Interviewer: The target is a PadR family transcriptional regulator: MQQWLATPEKPEPYLQSTLYTKVVLALLTHRDASEILDTQRSEHLRMMRILTDRKRKGDLADQLICDHALFHLEADLRWLELTAARLDKLAEAVTTR

The starting antibody Fv, with each chain numbered sequentially, is: VH: EVQLVQSGAEVKKPGSSVKVSCKASGGSFYYYPISWVRQAPGQGLEWMGGYVLIYGTTNYAQKFQGRVTITADESTSTAYMELSSLRSEDTAVYYCARPSDGGYVSKTKWYVDFYYWGQGTLVTVSS VL: DIQMTQSPSSLSASVGDRVTITCRASQSIYQWVNWYQQKPGKAPKLLIYDASELASGVPSRFSGSGSGTDFTLTISSLQPEDFATYYCQQAFRRPATFGQGTKLEIK

The two are predicted to dock like this:
Amino acid sequence: MQQWLATPEKPEPYLQSTLYTKVVLALLTHRDASEILDTQRSEHLRMMRILTDRKRKGDLADQLICDHALFHLEADLRWLELTAARLDKLAEAVTTR
Amino acid sequence: EVQLVQSGAEVKKPGSSVKVSCKASGGSFYYYPISWVRQAPGQGLEWMGGYVLIYGTTNYAQKFQGRVTITADESTSTAYMELSSLRSEDTAVYYCARPSDGGYVSKTKWYVDFYYWGQGTLVTVSS
Amino acid sequence: DIQMTQSPSSLSASVGDRVTITCRASQSIYQWVNWYQQKPGKAPKLLIYDASELASGVPSRFSGSGSGTDFTLTISSLQPEDFATYYCQQAFRRPATFGQGTKLEIK
Repeated sequence: MQQWLATPEKPEPYLQSTLYTKVVLALLTHRDASEILDTQRSEHLRMMRILTDRKRKGDLADQLICDHALFHLEADLRWLELTAARLDKLAEAVTTR
Repeated sequence: EVQLVQSGAEVKKPGSSVKVSCKASGGSFYYYPISWVRQAPGQGLEWMGGYVLIYGTTNYAQKFQGRVTITADESTSTAYMELSSLRSEDTAVYYCARPSDGGYVSKTKWYVDFYYWGQGTLVTVSS
Repeated sequence: DIQMTQSPSSLSASVGDRVTITCRASQSIYQWVNWYQQKPGKAPKLLIYDASELASGVPSRFSGSGSGTDFTLTISSLQPEDFATYYCQQAFRRPATFGQGTKLEIK
């Protein structure tokens, strides 16, 4: 479990349910939930760098495919940022009642 | 070739405001964020905030929230930074900066790359 | 905010020397650090991005390394044009933050 919590997820559909589970489990076990979010953010930034470079080198079809993926990664990054800002409130909500 | 050309040096009194311009050429003004970074004499660099037209969004560093206003005019490809309630510690060179080309546009990458820089604008605040 | 602490604050070296400048982040920023060179009266110039990637047009004598909290900029054989102030900058989280700088001087 500790190693699974520390391992970032591939940016794929339904990612939010797995990330939410990791965050809640870390909060309930008094582990660093913010580190889970930061590790995931770093993996997303790495993938965005790869896609940006591929977009620069590609034709229009490659650009459209990369843009679709980049928009989804950006949405995930937005969710990560909002969740990090709300960790204290989430910890209170899941550890009480 | 991307170029960022800023307005000239200014001398201001405490309590006043300054508005610095940054005219961009040679690239897409609409897609790329323009960030503002300042440097007090003999000191380091400090990010102030940025604006990107395609999202219509502004991000300000907390330190400057309430005193800084960053705007853009697409028709002239010009970004503006206005700092109000000036104090002597606001004496600095103010730079505009932009990431490298790549076609990628993201609100979350505002502060990743400062590849293109304006020449800087000295703002002196003295009584 | 993530604080970036550089050392040393200033450094004297001769042409041909190997120079090492370090930067420490107040929390893990993984590989997301940039390095800049600034000469008096000029805007900063990007040297290194993503901890170890050379920016376009930067000589191969410049290199970067590190991950997590500790990062290093190395100049393998110092040239006369390398005397400048060097800054690290974290690119992991807003606001973007810079180290205080390292002034590299002759001798």

Designer: However plausible, the structures and binding effects here are all computed, not measured.

Interviewer: The first trial makes heavy K to Y at position 109 and light Y to F at position 30. The lysine sits near target R49; the tyrosine contacts target D38, T39 and S42, hydrogen-bonding to T39. Does the pair raise binding?

Designer: It does in the prediction, and becomes the reference, the design to build on and beat. Heavy Y109 rests against target L45 and L77, while light F30 keeps its neighbours without the hydrogen bonds. Relieving charge repulsion may help, but neither substitution is isolated.

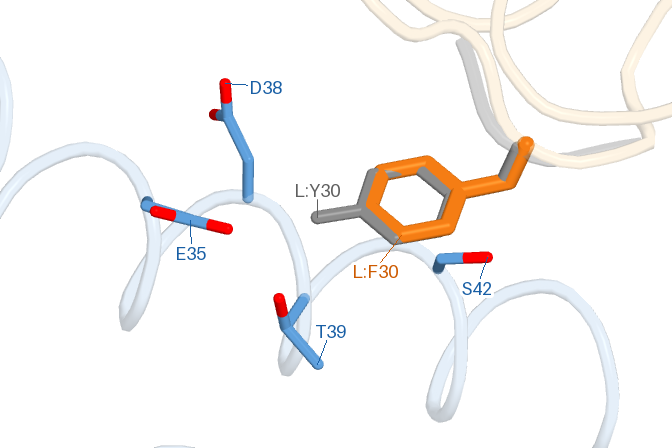
Light Y to F at position 30, old side chain gray and new orange, with target D38, T39 and S42 in blue. These views use one predicted model apiece and draw its polar contacts as dashes; some don't hold up in repeat predictions, and the text doesn't count them.

Interviewer: Evaluate light F to R at position 30 with light D to E at position 50. The ring covers target D38, T39 and S42; the aspartate forms a salt bridge with target R49.

Designer: Predicted affinity decreases sharply. No reliable binding arrangement emerges, so contacts cannot explain the loss.

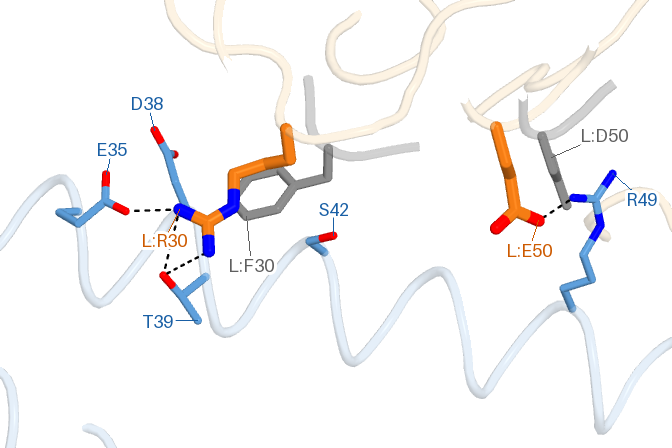
Light F to R at position 30 and D to E at position 50, with target D38, T39, S42 and R49.

Interviewer: What is expected from heavy Y to K at position 55, light F to L at position 30 and light R to S at position 94? Respectively, the old residues graze target E74, cover the target's T39 patch and graze target E81.

Designer: Probably much diminished binding. The complex is too uncertain to show which substitution is responsible.

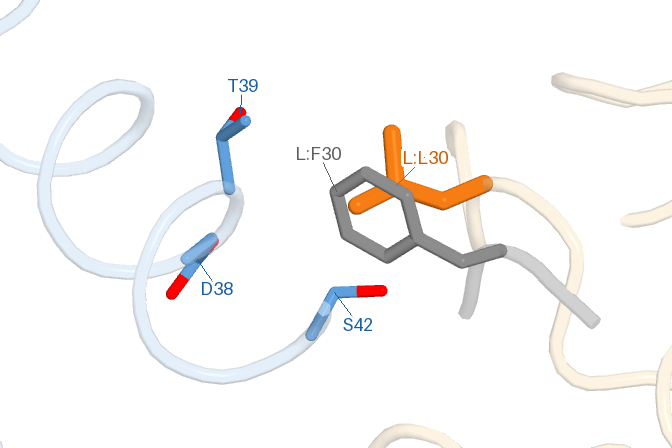
Light F to L at position 30, with target D38, T39 and S42.

Interviewer: Heavy S106 lies against target E74, and light F30 against that same patch. Does heavy S to R at position 106 with light F to N at position 30 weaken binding?

Designer: Yes, it is predicted to be far weaker, with no dependable placement. Losing the light-chain ring is a recurring suspect, though always alongside other changes.

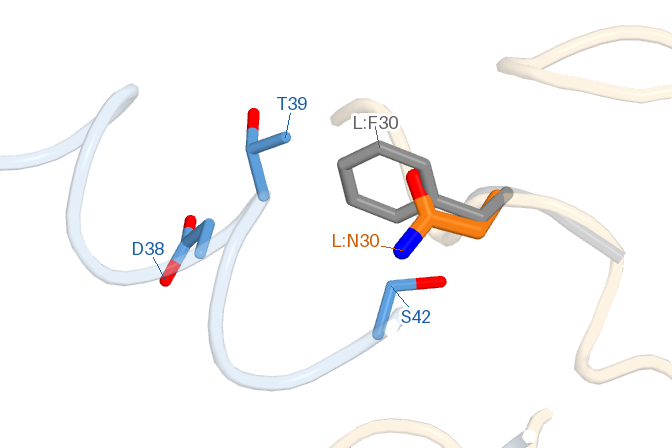
Light F to N at position 30, overlaid on the reference pose, with target D38, T39 and S42.

Interviewer: What's the likely effect of heavy P to Q at position 99, heavy W to I at position 110 and light A to Y at position 96? None of the old residues contacts the target consistently.

Designer: Likely a gain in binding, and all three enter the reference. The new residues make no lasting contact either, though heavy Y104 gains target T52 and heavy Y109 loses target L77. The contacts don't explain the gain; loop shape might.

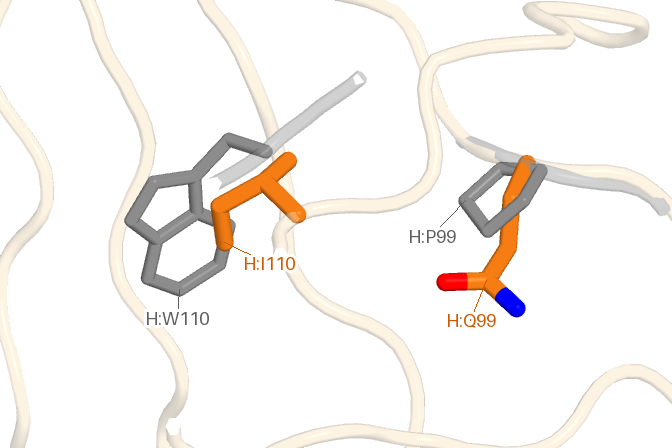
Heavy P to Q at position 99 and W to I at position 110, with no target residue close enough to draw.

Interviewer: Heavy Y111 only brushes target M48 and R49. Should I expect Y to L at position 111 to leave binding intact, or change it?

Designer: Expect a change for the better, making this the reference. Leucine nestles against target L45, M48 and R49. Heavy Y31 gains a hydrogen bond to target K55, and heavy S100 and D101 to target R56, although heavy D113 loses its bridge to target R49. The smaller hydrophobic side chain probably lets CDR-H3 settle more snugly.

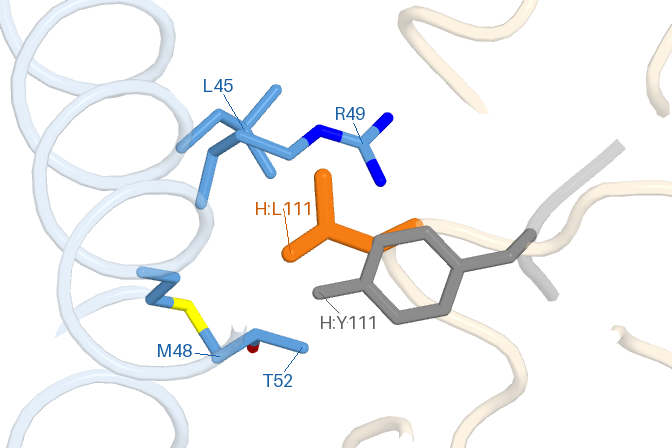
Heavy Y to L at position 111, with target L45, M48, R49 and T52.

Interviewer: Light F92 contacts target D38, R41, S42 and L45, and light R93 pairs with target D38. Does F to G at position 92 with R to S at position 93 raise binding?

Designer: It doesn't; predicted binding falls steeply, and the pose is unresolved. Removing a ring and a salt bridge together plausibly unanchors CDR-L3.

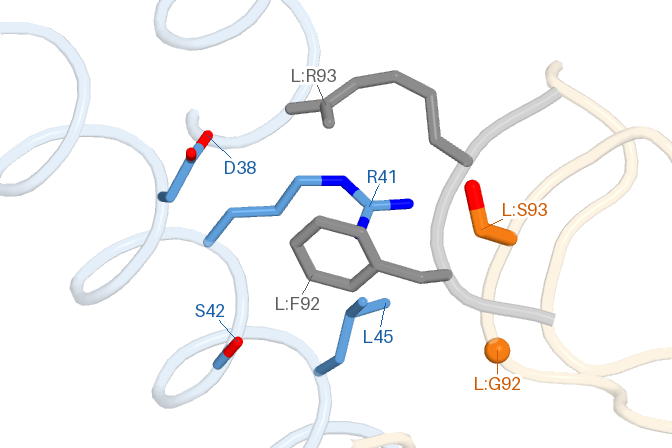
Light F to G at position 92 and R to S at position 93, with target D38, R41, S42 and L45.

Interviewer: Evaluate heavy Y to F at position 104. The tyrosine lies against target M48, L70, F71 and E74, hydrogen-bonding to E74.

Designer: No discernible effect on computed affinity, so the reference keeps tyrosine. Phenylalanine holds the same neighbours without that bond, suggesting the hydroxyl is dispensable.

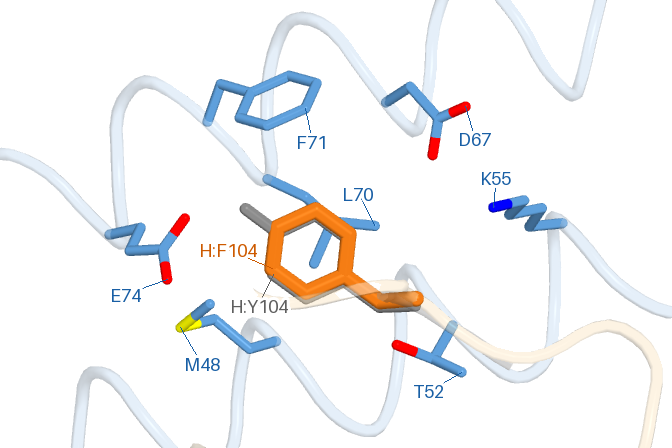
Heavy Y to F at position 104, with target M48, L70, F71 and E74.

Interviewer: What is expected from heavy S to D at position 106 with light D to T at position 50? The serine hydrogen-bonds to target E74, and light D50 bridges to target R49.

Designer: Probably diminished binding. Heavy D106 puts a negative charge beside target E74, heavy T108 loses its bonds to that glutamate, and light T50 scarcely reaches target R49. Either repulsion or the lost bridge could account for it.

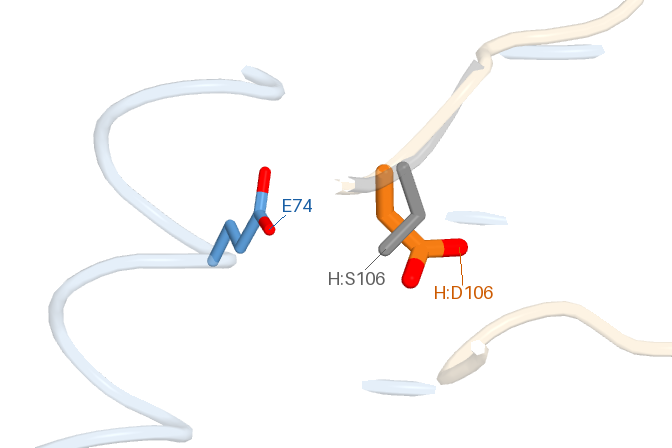
Heavy S to D at position 106, with target E74.

Interviewer: Light F92 spreads its ring across target D38, R41, S42 and L45, with a backbone hydrogen bond to R41. Does F to I at position 92 make a weaker binder?

Designer: Yes, much weaker in the prediction. The backbone bond survives, but the packing disappears. Being hydrophobic seems insufficient: branched isoleucine probably cannot cover what a flat ring does.

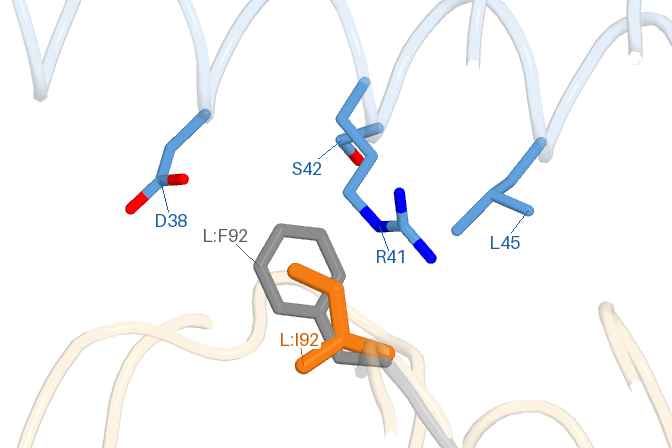
Light F to I at position 92, with target D38, R41, S42 and L45.

Interviewer: From those same contacts, what's the likely effect of light F to H at position 92?

Designer: Likely a large loss in binding. Histidine keeps the backbone bond and adds another hydrogen bond to target R41, yet loses the packing. A smaller, polar ring apparently cannot replace phenylalanine here.

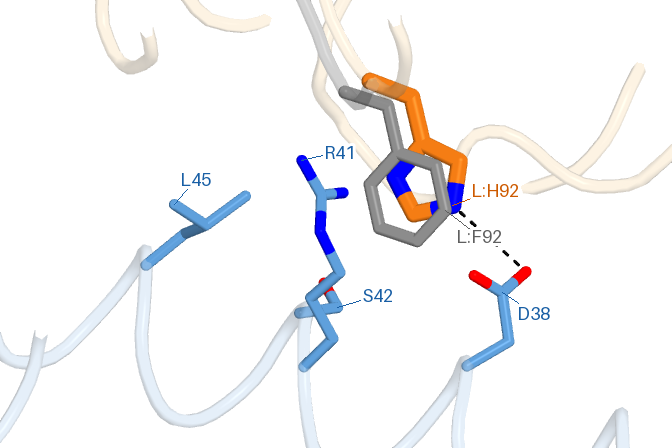
Light F to H at position 92, with target D38, R41, S42 and L45.

Interviewer: Take heavy G to L at position 103 with light F to Q at position 92. The glycine's backbone bonds to target K55, and the ring covers the target's R41 patch. Is binding left intact or changed?

Designer: Changed, much for the worse, as modelled. Light Q92 bonds to target R41 without packing, as histidine does. Heavy L103 meets target R49, and heavy-chain bonds to target K55 and R56 vanish. Both substitutions may contribute.

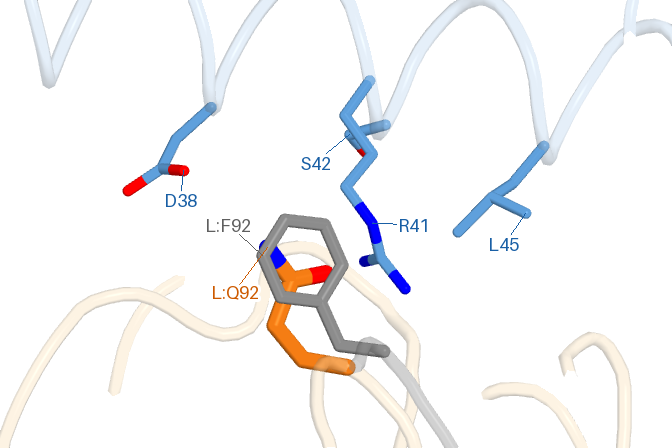
Light F to Q at position 92, with target D38, R41, S42 and L45.

Interviewer: Does heavy G to M at position 102 with light R to Q at position 94 raise binding? The glycine skims target K55 and R56; the arginine bridges to target E81.

Designer: It doesn't; it lowers predicted binding. Heavy M102 contacts target R49 and D53, but neighbouring bonds to target K55 and R56 break. Light Q94 disengages, while light R93 picks up target E81. A displaced CDR-H3 may be the cost, though the effects aren't separated.

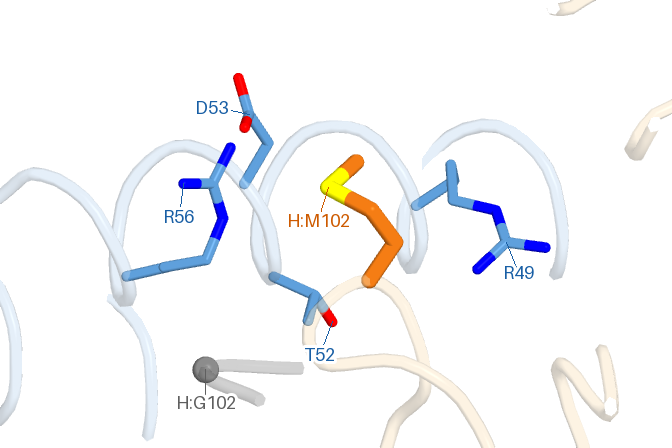
Heavy G to M at position 102, the reference overlaid on the new pose, with target R49, T52, D53 and R56.

Interviewer: Evaluate heavy G to V at position 103 with heavy S to R at position 106. The old residues hydrogen-bond to target K55 and E74, respectively.

Designer: Modelled affinity decreases. Heavy R106 contacts target F71 and forms a salt bridge with E74, but heavy V103 only grazes target R49 and T52, and bonds to target K55 and R56 disappear. As with leucine there, the loop may miss glycine's small size and flexibility.

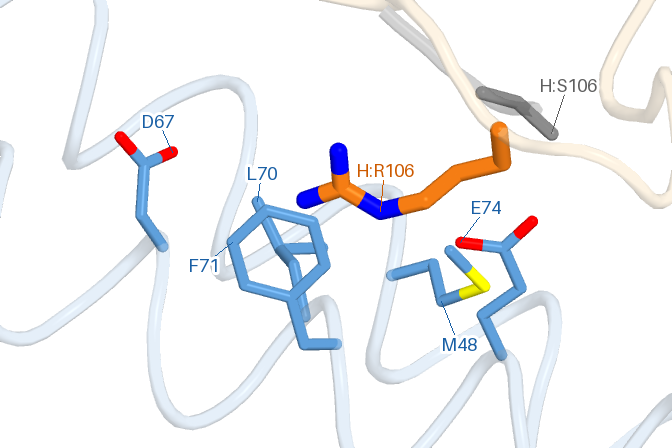
Heavy S to R at position 106, with target L70, F71 and E74.

Interviewer: What is expected from light D to W at position 50, where aspartate pairs with target R49?

Designer: Probably diminished binding. Tryptophan leans on target R46 and R49, but the salt bridge goes, as does heavy L111's contact with R49. Bulk seems a poor trade for complementary charge.

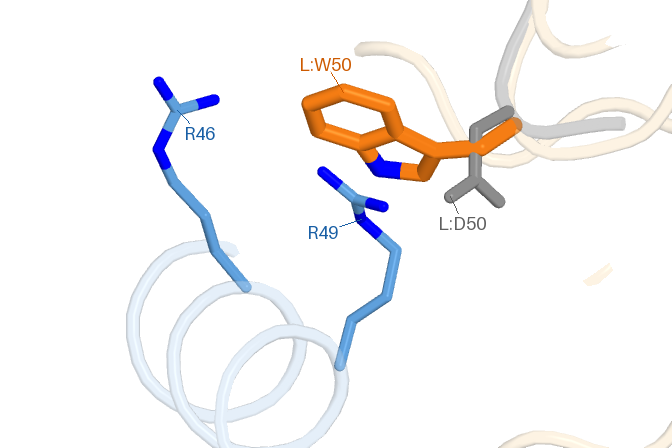
Light D to W at position 50, with target R46 and R49.

Interviewer: Does heavy Y to T at position 55 with light F to L at position 30 weaken binding? The tyrosine brushes target F71; the phenylalanine covers target D38, T39 and S42.

Designer: Yes, predicted binding is far weaker, with no trustworthy pose. Light position 30 may need a ring, but both trials with leucine there also replace heavy Y55.

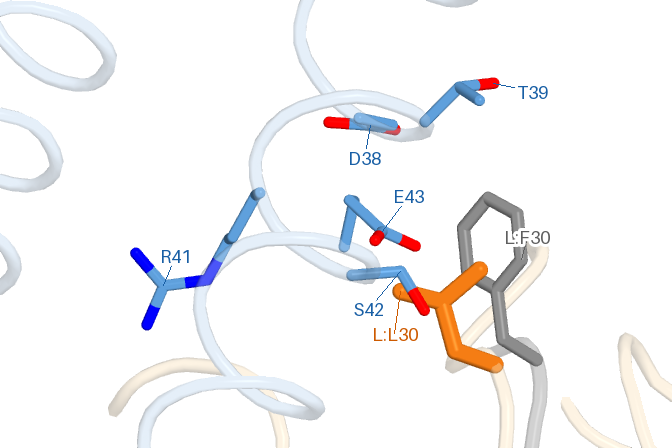
Light F to L at position 30, overlaid on the reference pose, with target D38, T39 and S42.

Interviewer: Which design comes out best?

Designer: The reference from the sixth trial, predicted to bind far better than the start, with a confidently modelled interface. It carries heavy Q99, Y109, I110 and L111, and light F30 and Y96.

Its sequence is: VH: EVQLVQSGAEVKKPGSSVKVSCKASGGSFYYYPISWVRQAPGQGLEWMGGYVLIYGTTNYAQKFQGRVTITADESTSTAYMELSSLRSEDTAVYYCARQSDGGYVSKTYILVDFYYWGQGTLVTVSS VL: DIQMTQSPSSLSASVGDRVTITCRASQSIFQWVNWYQQKPGKAPKLLIYDASELASGVPSRFSGSGSGTDFTLTISSLQPEDFATYYCQQAFRRPYTFGQGTKLEIK

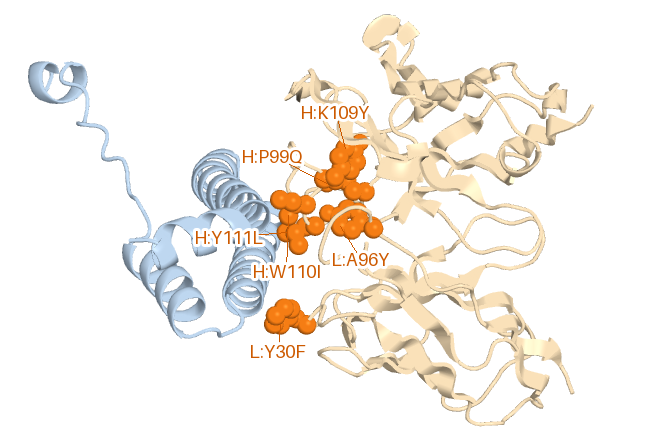
The whole final complex, target pale blue and binder pale orange, with side chains that differ from the start as orange spheres.

Interviewer: What does this target want from a binder?

Designer: On the light chain, the predictions favor phenylalanine at 92 and, less certainly, an aromatic ring at 30, joining W32 along the target helix from D38 to R46. They also favor aspartate at 50 opposite target R49, while light R93 and R94 pair with target D38 and E81.

On the heavy chain, they favor leucine at 111 against target L45 and M48, and accept tyrosine or phenylalanine at 104. Glycines at 102 and 103 appear to preserve hydrogen bonds to target K55 and R56, and small polar S106 and T108 serve target E74.

They argue against enlarging those glycines, placing an acid beside target E74, or giving up the light-chain rings, even for an extra hydrogen bond.